Side-chain changes in an antibody Fv directed at a bacterial restriction endonuclease

The surface covered by the antibody Fv lay across an N-terminal helix of the target, a bacterial restriction endonuclease, and extended to a short strand, nearby loops and a helical segment near the C-terminus. All structures and outcomes described here were computed, and none was measured in an assay.

Target sequence: MVSLNPYEFQDLIAFLLDGMGYHISEVAQKGPDGGVDIIAYTDPLGAQQPRILVQVKHKPETSIPPAEIQQLAGAMKRPSDVGIFATSGNFSSNAKKEARNSGQHIELIDFGRLIDLWQEHYQDLSDEQKNILPLHPIYFLGSNE

Starting design: VH: EVQLVESGGGLIQPGGSLRLSCAASGFTVSSYYMSWVRQAPGKGLEWVSVITLTGNTYYADSVKGRFTISRDNSKNTLYLQMSSLRAEDTAVYYCARPPSRDPGYWGQGTMVTVSS VL: DIQMTQSPFTLSASVGDRVTITCRASQSVESFLNWYQQKPGKAPKLLIYAASTLQSGVPSRFSGSESGTDFTLTISSLQPEDFATYYCQQTYDVPFTFGQGTKVEIK

This is the structural model for those sequences.
């Protein structure tokens, strides 16, 4: 259940990447001129490859078409660039094929995968970051078999 | 108890500058989007500005280039720096925490009057 | 910019009436629509956010609904304290525009 507006959703993606150990170099202002929304690196100075270019789309009722993947690929100017496309919805079959058939490394994060990653990395988030999408664990009595 | 208390309003001449403050209690300002909304006398509500969790700022076209939203997390305070003030900036200015996963709240407002 | 058009501007009603206020967005705002109540000389008070979610402490006689770009605030049985001006606001895209307001007056 996503009650976040597009601006909050972009911040959620930035916080997720930070919690996963990436270093956020830029979170672009949202506006009519689209570009990549987030630029990240694996090191604090951004001195090491790859540069990670992230496109964020908050359209929970929409299937992302292949043209959106092509736009991200077009922004990946360096041979070592890695693309991430994150959505609150899903990807069309043709969008998934576009990412697989690309000569560039592009990862697709749909809503289901986003929630899995958020749960997996939740404990690595700061308390401020957790507040954008708080989780409360539910414990069940398990078997040690 | 969430509270937002605006201050710094007053009478100022056109072209002047003024900084509004919004002291927050009961929550941490840096954990929430924070916004300014204004209301000219006898008129409706007009959105002015917002600051996001990652520090991006957005402004209504009527104030872009003249107003700056900011926050000081050590003082738990939101600011609106206003410059090149015009008569049409005359309004009550409200500090607000927009609703998200947590409830939204408004301050009581501070009056800014821009007059010769 | 997304325009929010409220109707009516003014509404006269009696205690106990069912009151309906409509807000139309000029383009899709999904469910990112808030409703506020404002009494003279007071700050606005949030009633409903996300089109239909009731803010904590708001009486259950208030409800919100959406159909496409049309949003409706309903007061099921008007009380004396409900005579006020009501505003909608979209929070989908900047500028986060308000409707022009609907004044609910005693008949």
């Amino acid at each position: 259940m996503v009650s976040l507006n597009p601006y909050e959703f972009q911040d959620l993606i930035a916080f997720l990447l930070d919690g996963m150990g990436y270093h956020i170099s830029e979170v672009a202002q949202k506006g009519p001129d689209g570009g990549v929304d987030i630029i990240a690196y694996t090191d604090p100075l951004g001195a090491q490859q790859p540069r990670i270019l992230v496109q964020v789309k908050h359209k929970p009722e929409t299937s992302i078409p292949p043209a959106e993947i092509q736009q991200l690929a077009g922004a990946m100017k360096r041979p070592s660039d890695v693309g991430i496309f994150a959505t609150s919805g899903n990807f069309s079959s043709n969008a998934k094929k576009e990412a697989r058939n690309s000569g560039q490394h592009i990862e697709l994060i749909d809503f289901g995968r986003l929630i899995d990653l958020w749960q997996e990395h939740y404990q690595d988030l700061s308390d401020e970051q957790k507040n954008i999408l708080p989780l409360h664990p539910i414990y069940f009595l398990g078997s040690n078999e | 108890e969430v509270q937002l208390v605006e201050s710094g309003g007053g009478l100022i001449q056109p072209g002047g500058s003024l900084r509004l403050s919004c002291a927050a209690s009961g929550f941490t300002v840096s954990s929430y989007y924070m916004s300014w909304v204004r209301q000219a006398p006898g008129k409706g509500l007009e959105w002015v500005s917002v600051i996001t969790l990652t520090g991006n700022t957005y402004y209504a076209d009527s104030v872009k280039g003249r107003f700056t939203i900011s926050r000081d997390n050590s003082k738990n305070t939101l600011y609106l720096q206003m410059s090149s003030l015009r008569a049409e900036d005359t309004a009550v200015y409200y500090c607000a925490r927009p609703p998200s996963r947590d409830p939204g709240y408004w301050g009581q407002g501070t009056m800014v009057t821009v007059s010769s | 910019d997304i325009q929010m058009t409220q109707s009516p501007f003014t509404l006269s009603a009696s205690v106990g009436d069912r009151v309906t206020i409509t807000c139309r967005a000029s383009q899709s705002v999904e469910s990112f629509l808030n409703w506020y109540q404002q009494k003279p000389g007071k700050a606005p008070k949030l009633l409903i956010y996300a089109a239909s979610t009731l803010q904590s402490g708001v009486p259950s006689r208030f409800s919100g609904s959406e159909s496409g770009t049309d949003f409706t605030l309903t007061i099921s049985s008007l009380q004396p304290e409900d005579f006020a001006t009501y505003y909608c606001q979209q929070t989908y895209d900047v500028p986060f525009t308000f409707g022009q307001g609907t004044k609910v007056e005693i008949k």

Residues are numbered sequentially along each chain, not by an antibody scheme. In the starting model, the heavy-chain loops met the target around D11, F15 and V27 to K30, the light-chain loops covered S3 to P6, and both chains touched target Y7. Each design was made from, and compared with, the best design so far, termed the parent.

1. The heavy-chain L53->Y variant was predicted to bind far worse and was dropped. In CDR-H2, the leucine had rested against target F15 and I132, its backbone hydrogen-bonded to D11. The variant could not be placed reliably, so crowding of this hydrophobic patch by the larger ring was only a possible explanation.

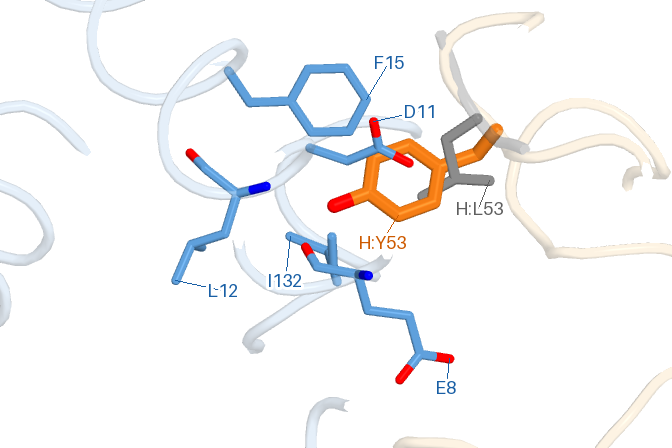
Heavy-chain L53->Y overlaid on the parent's pose, with the old side chain in gray, the new in orange, and target residues including D11, F15 and I132 in blue. Throughout, dashed lines are the polar contacts of just the one model drawn; the discussion ignores those that don't recur across predictions.

2. Heavy-chain Y58->E was likely to be highly detrimental to binding relative to the parent. This CDR-H2 tyrosine had lain against target Y7 and Q29 and hydrogen-bonded to the K30 backbone. No dependable pose emerged with glutamate, which exchanged a broad ring for a flexible, negatively charged group.

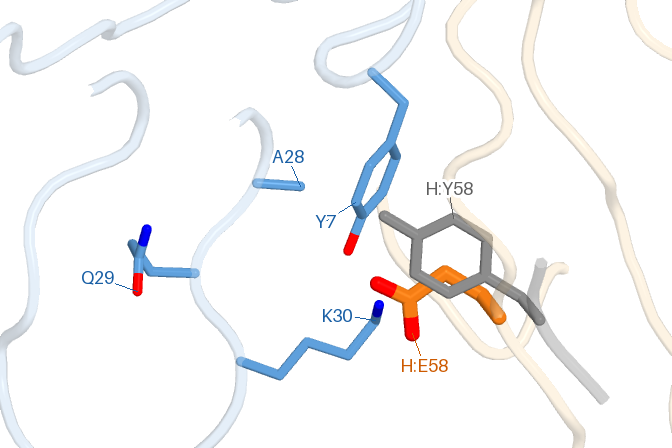
Heavy-chain Y58->E beside target Y7, Q29 and K30.

3. Introducing heavy-chain Y58->S brought a steep decline in predicted binding. Serine only grazed target Q29, giving up Y7 and K30. The backbone hydrogen bonds from light-chain T91 to target N5 and from light-chain V94 to target Y7 also disappeared, suggesting that the ring helped to seat both chains. New contacts of light-chain E30 with target K59, and light-chain F32 with target P6 and H58, did not compensate.

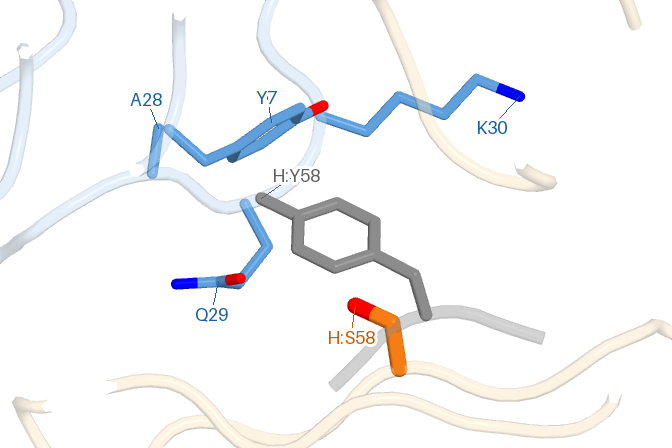
Heavy-chain Y58->S beside target Y7, Q29 and K30.

4. On the prediction for heavy-chain Y58->G, binding became much weaker. Glycine left no side chain to meet target Y7, Q29 or K30 and may also have loosened the loop, although the modelled complex was too uncertain to show this.

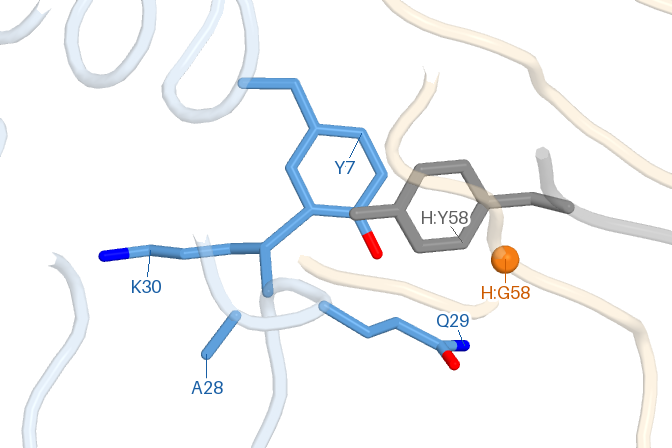
Heavy-chain Y58->G with target Y7 and A28 to K30.

5. Computed affinity following heavy-chain Y58->K turned out far lower, again without a trustworthy pose. Lysine offered length but no flat face for target Y7 and Q29. Since both charges had fared badly, loss of the tyrosine seemed to matter more than the sign of the charge.

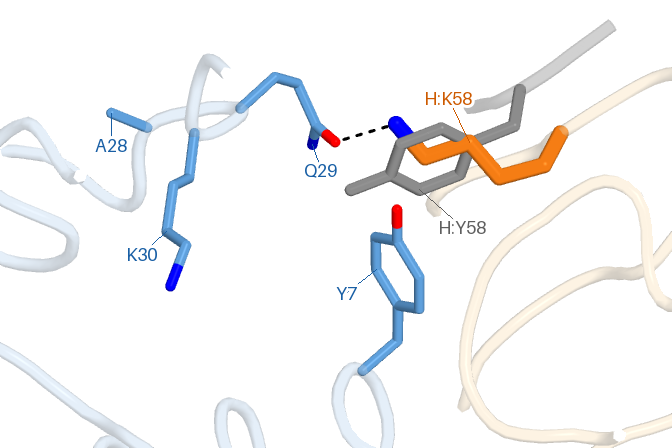
Heavy-chain Y58->K with target Y7 and A28 to K30.

6. Given light-chain T91->L, the Fv was expected to bind worse, and the starting design remained the parent. The backbone of this CDR-L3 residue had hydrogen-bonded to target N5, whereas leucine merely brushed N5 and P6. Its bulk may have displaced the backbone, a cost not repaid by a new hydrogen bond from heavy-chain S31 to target N131 or by light-chain F32 reaching target P6.

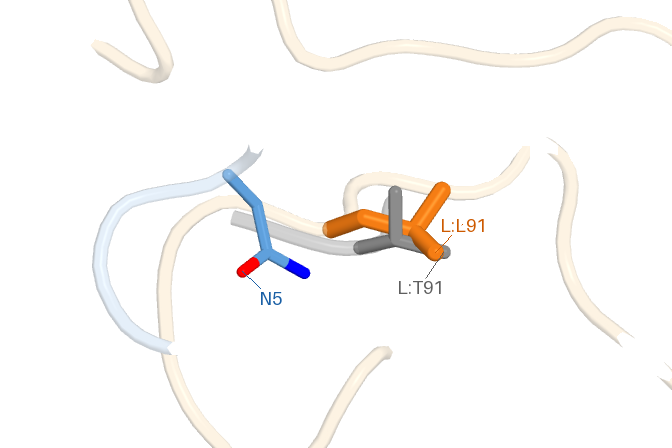
Light-chain T91->L beside target N5.

7. The heavy-chain N56->T variant was predicted to bind better and became the parent. The CDR-H2 asparagine had hydrogen-bonded to the backbone of target V27 and A28 and leaned on Q29. Threonine kept only the Q29 contact in this model, while heavy-chain Y33 gained packing against target D11. These contacts did not readily explain the improvement.

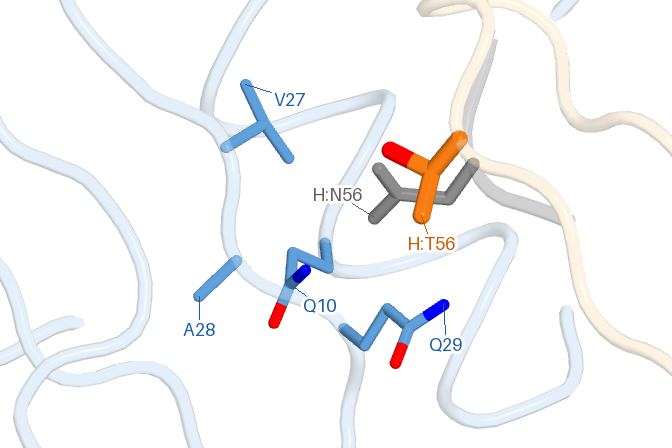
Heavy-chain N56->T beside target V27, A28 and Q29.

8. Heavy-chain Y33->T was likely to be severely detrimental to binding. The CDR-H1 tyrosine had covered target Y7, E8 and D11, hydrogen-bonding to D11 and to the backbone of Y7 and E8; threonine reached only E8. Heavy-chain T54, T56 and Y58 also lost contacts with target V27, Q29 and K30, respectively, although heavy-chain R101 gained contacts with target N131 and I132. The long phenolic side chain thus appeared to anchor the heavy chain on the helix.

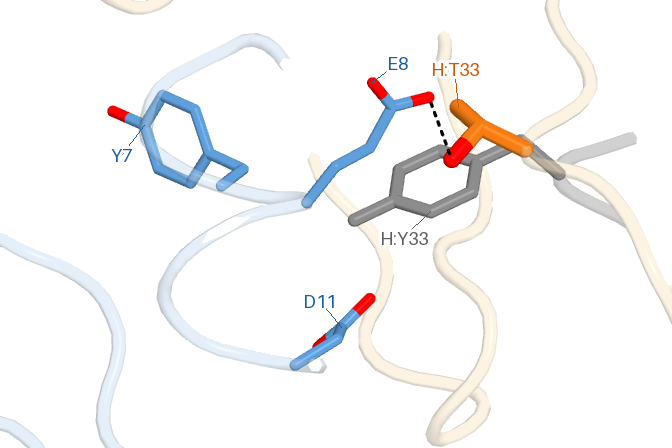
Heavy-chain Y33->T beside target Y7, E8 and D11.

9. Introducing light-chain Y92->W gave an improvement in predicted binding, and the change was carried forward. In the parent, this CDR-L3 tyrosine had packed only against target P6, whereas tryptophan spread across target N5, P6 and H58. The wider indole probably buried more of this loop surface, where proline and histidine rings made suitable partners for an aromatic face.

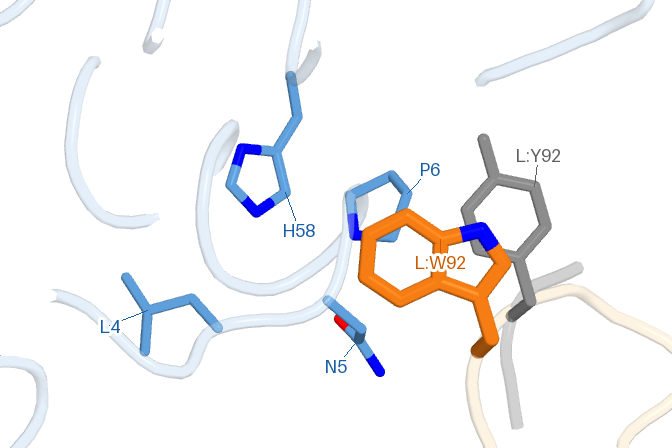
Light-chain Y92->W beside target N5, P6 and H58.

10. On the prediction for light-chain D93->T, binding was essentially no different, and the parent was retained. Aspartate had hydrogen-bonded to target Y7, which threonine scarcely touched. That bond apparently added little, as often happens when water can satisfy the same polar groups.

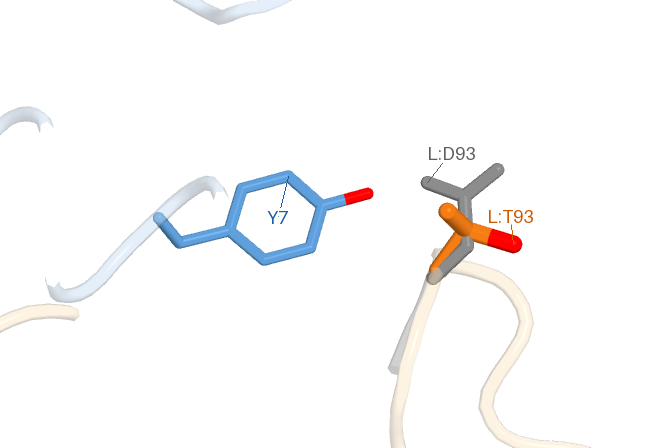
Light-chain D93->T beside target Y7.

11. Modelled affinity following heavy-chain T56->V turned out higher, making this design the parent. In the preceding parent's model, threonine had contacted target Q29 and hydrogen-bonded to the V27 backbone. Valine, with a methyl in place of the hydroxyl, lay along V27, A28 and Q29, and heavy-chain S31 gained a hydrogen bond to target E128. The progression from asparagine through threonine to valine suggested that this strand rewarded compact nonpolar packing over hydrogen bonding.

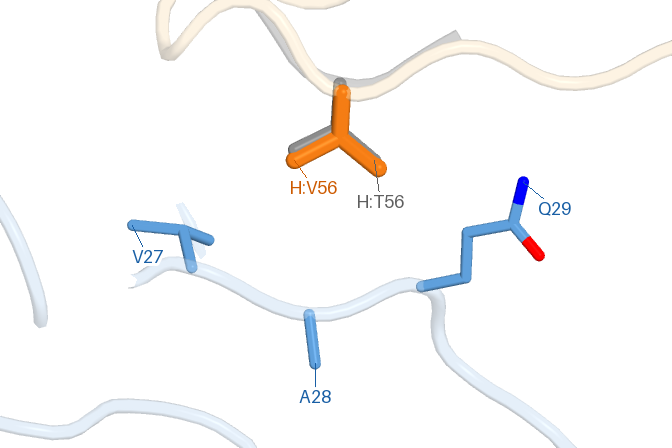
Heavy-chain T56->V beside target V27, A28 and Q29.

12. Given heavy-chain T54->A, the Fv was expected to bind less well. The CDR-H2 threonine had hydrogen-bonded to target D11 while fitting against D11, F15 and V27. Alanine kept only V27, and heavy-chain L53 lost its packing against target D11. Threonine probably suited this mixed site by offering both a hydroxyl and nonpolar surface.

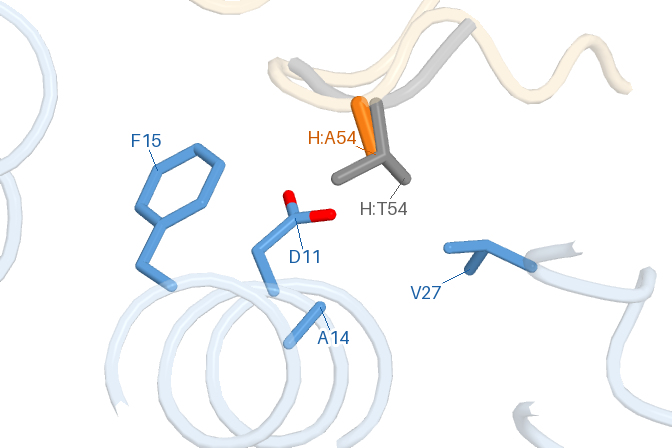
Heavy-chain T54->A among target D11, A14, F15 and V27.

13. The heavy-chain Y58->R variant was predicted to bind far worse and was discarded. Arginine lay against target Q29 and hydrogen-bonded to it, but lacked the tyrosine's contacts with Y7 and the K30 backbone. Engaging Q29 alone appeared insufficient.

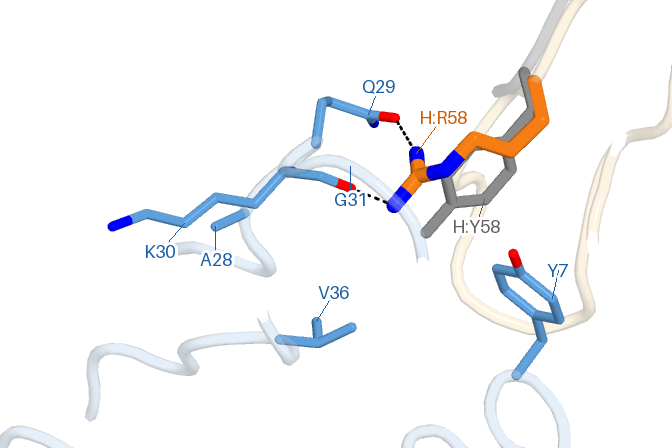
Heavy-chain Y58->R with target Y7, A28 to G31 and V36.

14. Heavy-chain Y58->H was likely to be detrimental to binding, though its setback was milder than those of the other changes at this position. Histidine preserved the packing against target Y7 and Q29 but lost the hydrogen bond to the K30 backbone. This suggested that an aromatic ring supplied part of the tyrosine's contribution, and that its size and hydroxyl supplied more.

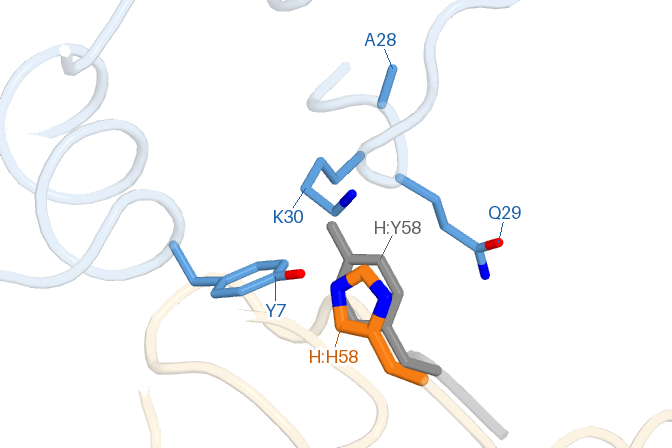
Heavy-chain Y58->H beside target Y7, Q29 and K30.

15. Introducing heavy-chain L53->I produced a decline in computed binding. Leucine had touched target D11, F15 and I132 and made a backbone hydrogen bond to D11, whereas isoleucine retained only F15. Because the two are isomers, shape was the probable cause, with branching near the backbone fitting this patch poorly.

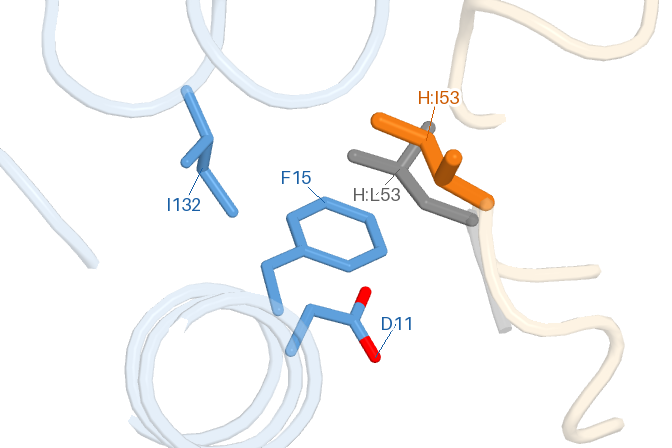
Heavy-chain L53->I beside target D11, F15 and I132.

16. On the prediction for heavy-chain T54->N, binding became much weaker, and the parent stood. No reliable pose showed what became of the threonine's contacts with target D11, F15 and V27. Taken with the alanine result, the outcome suggested a need for a small side chain combining polar and nonpolar character.

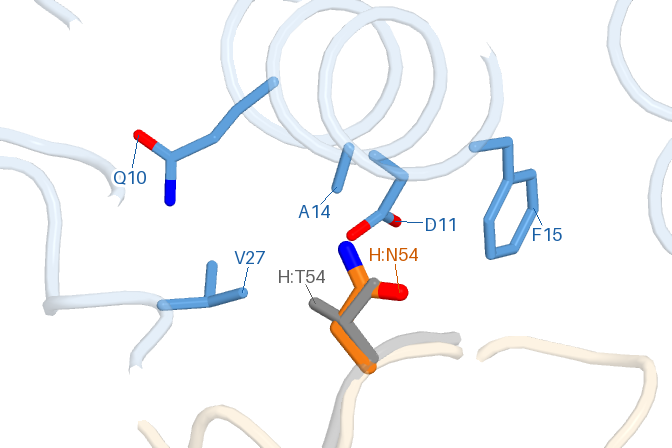
Heavy-chain T54->N overlaid on the parent's pose, near target D11, F15 and V27.

The best design overall was design 11, which carried heavy-chain N56->V / light-chain Y92->W, the valine having been reached by way of threonine. It was predicted to bind far better than the starting design, and its interface was modelled with confidence.

Final design: VH: EVQLVESGGGLIQPGGSLRLSCAASGFTVSSYYMSWVRQAPGKGLEWVSVITLTGVTYYADSVKGRFTISRDNSKNTLYLQMSSLRAEDTAVYYCARPPSRDPGYWGQGTMVTVSS VL: DIQMTQSPFTLSASVGDRVTITCRASQSVESFLNWYQQKPGKAPKLLIYAASTLQSGVPSRFSGSESGTDFTLTISSLQPEDFATYYCQQTWDVPFTFGQGTKVEIK

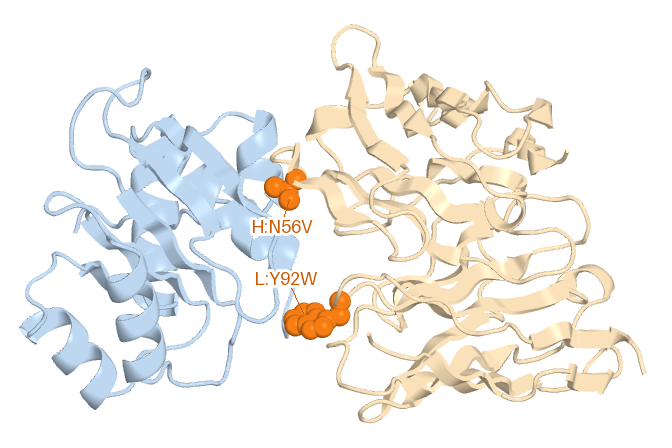
The final complex, with the target in pale blue, the Fv in pale orange, and heavy-chain V56 and light-chain W92 as orange spheres.

The predictions favored an interface carried by tyrosines at heavy-chain 33 and 58, each combining ring packing with hydrogen bonding, the former on target Y7, E8 and D11 and the latter on Y7, Q29 and K30. Around target D11 and F15, they preferred leucine at heavy-chain 53 and threonine at heavy-chain 54. Gains came from a compact nonpolar residue at heavy-chain 56, against target V27 to Q29, and a broad aromatic at light-chain 92, against target N5, P6 and H58, while light-chain 93 tolerated threonine in place of aspartate. They disfavored shortening either heavy-chain tyrosine, placing a charge at heavy-chain 58, reshaping heavy-chain 53 or 54, and putting a bulkier leucine at light-chain 91.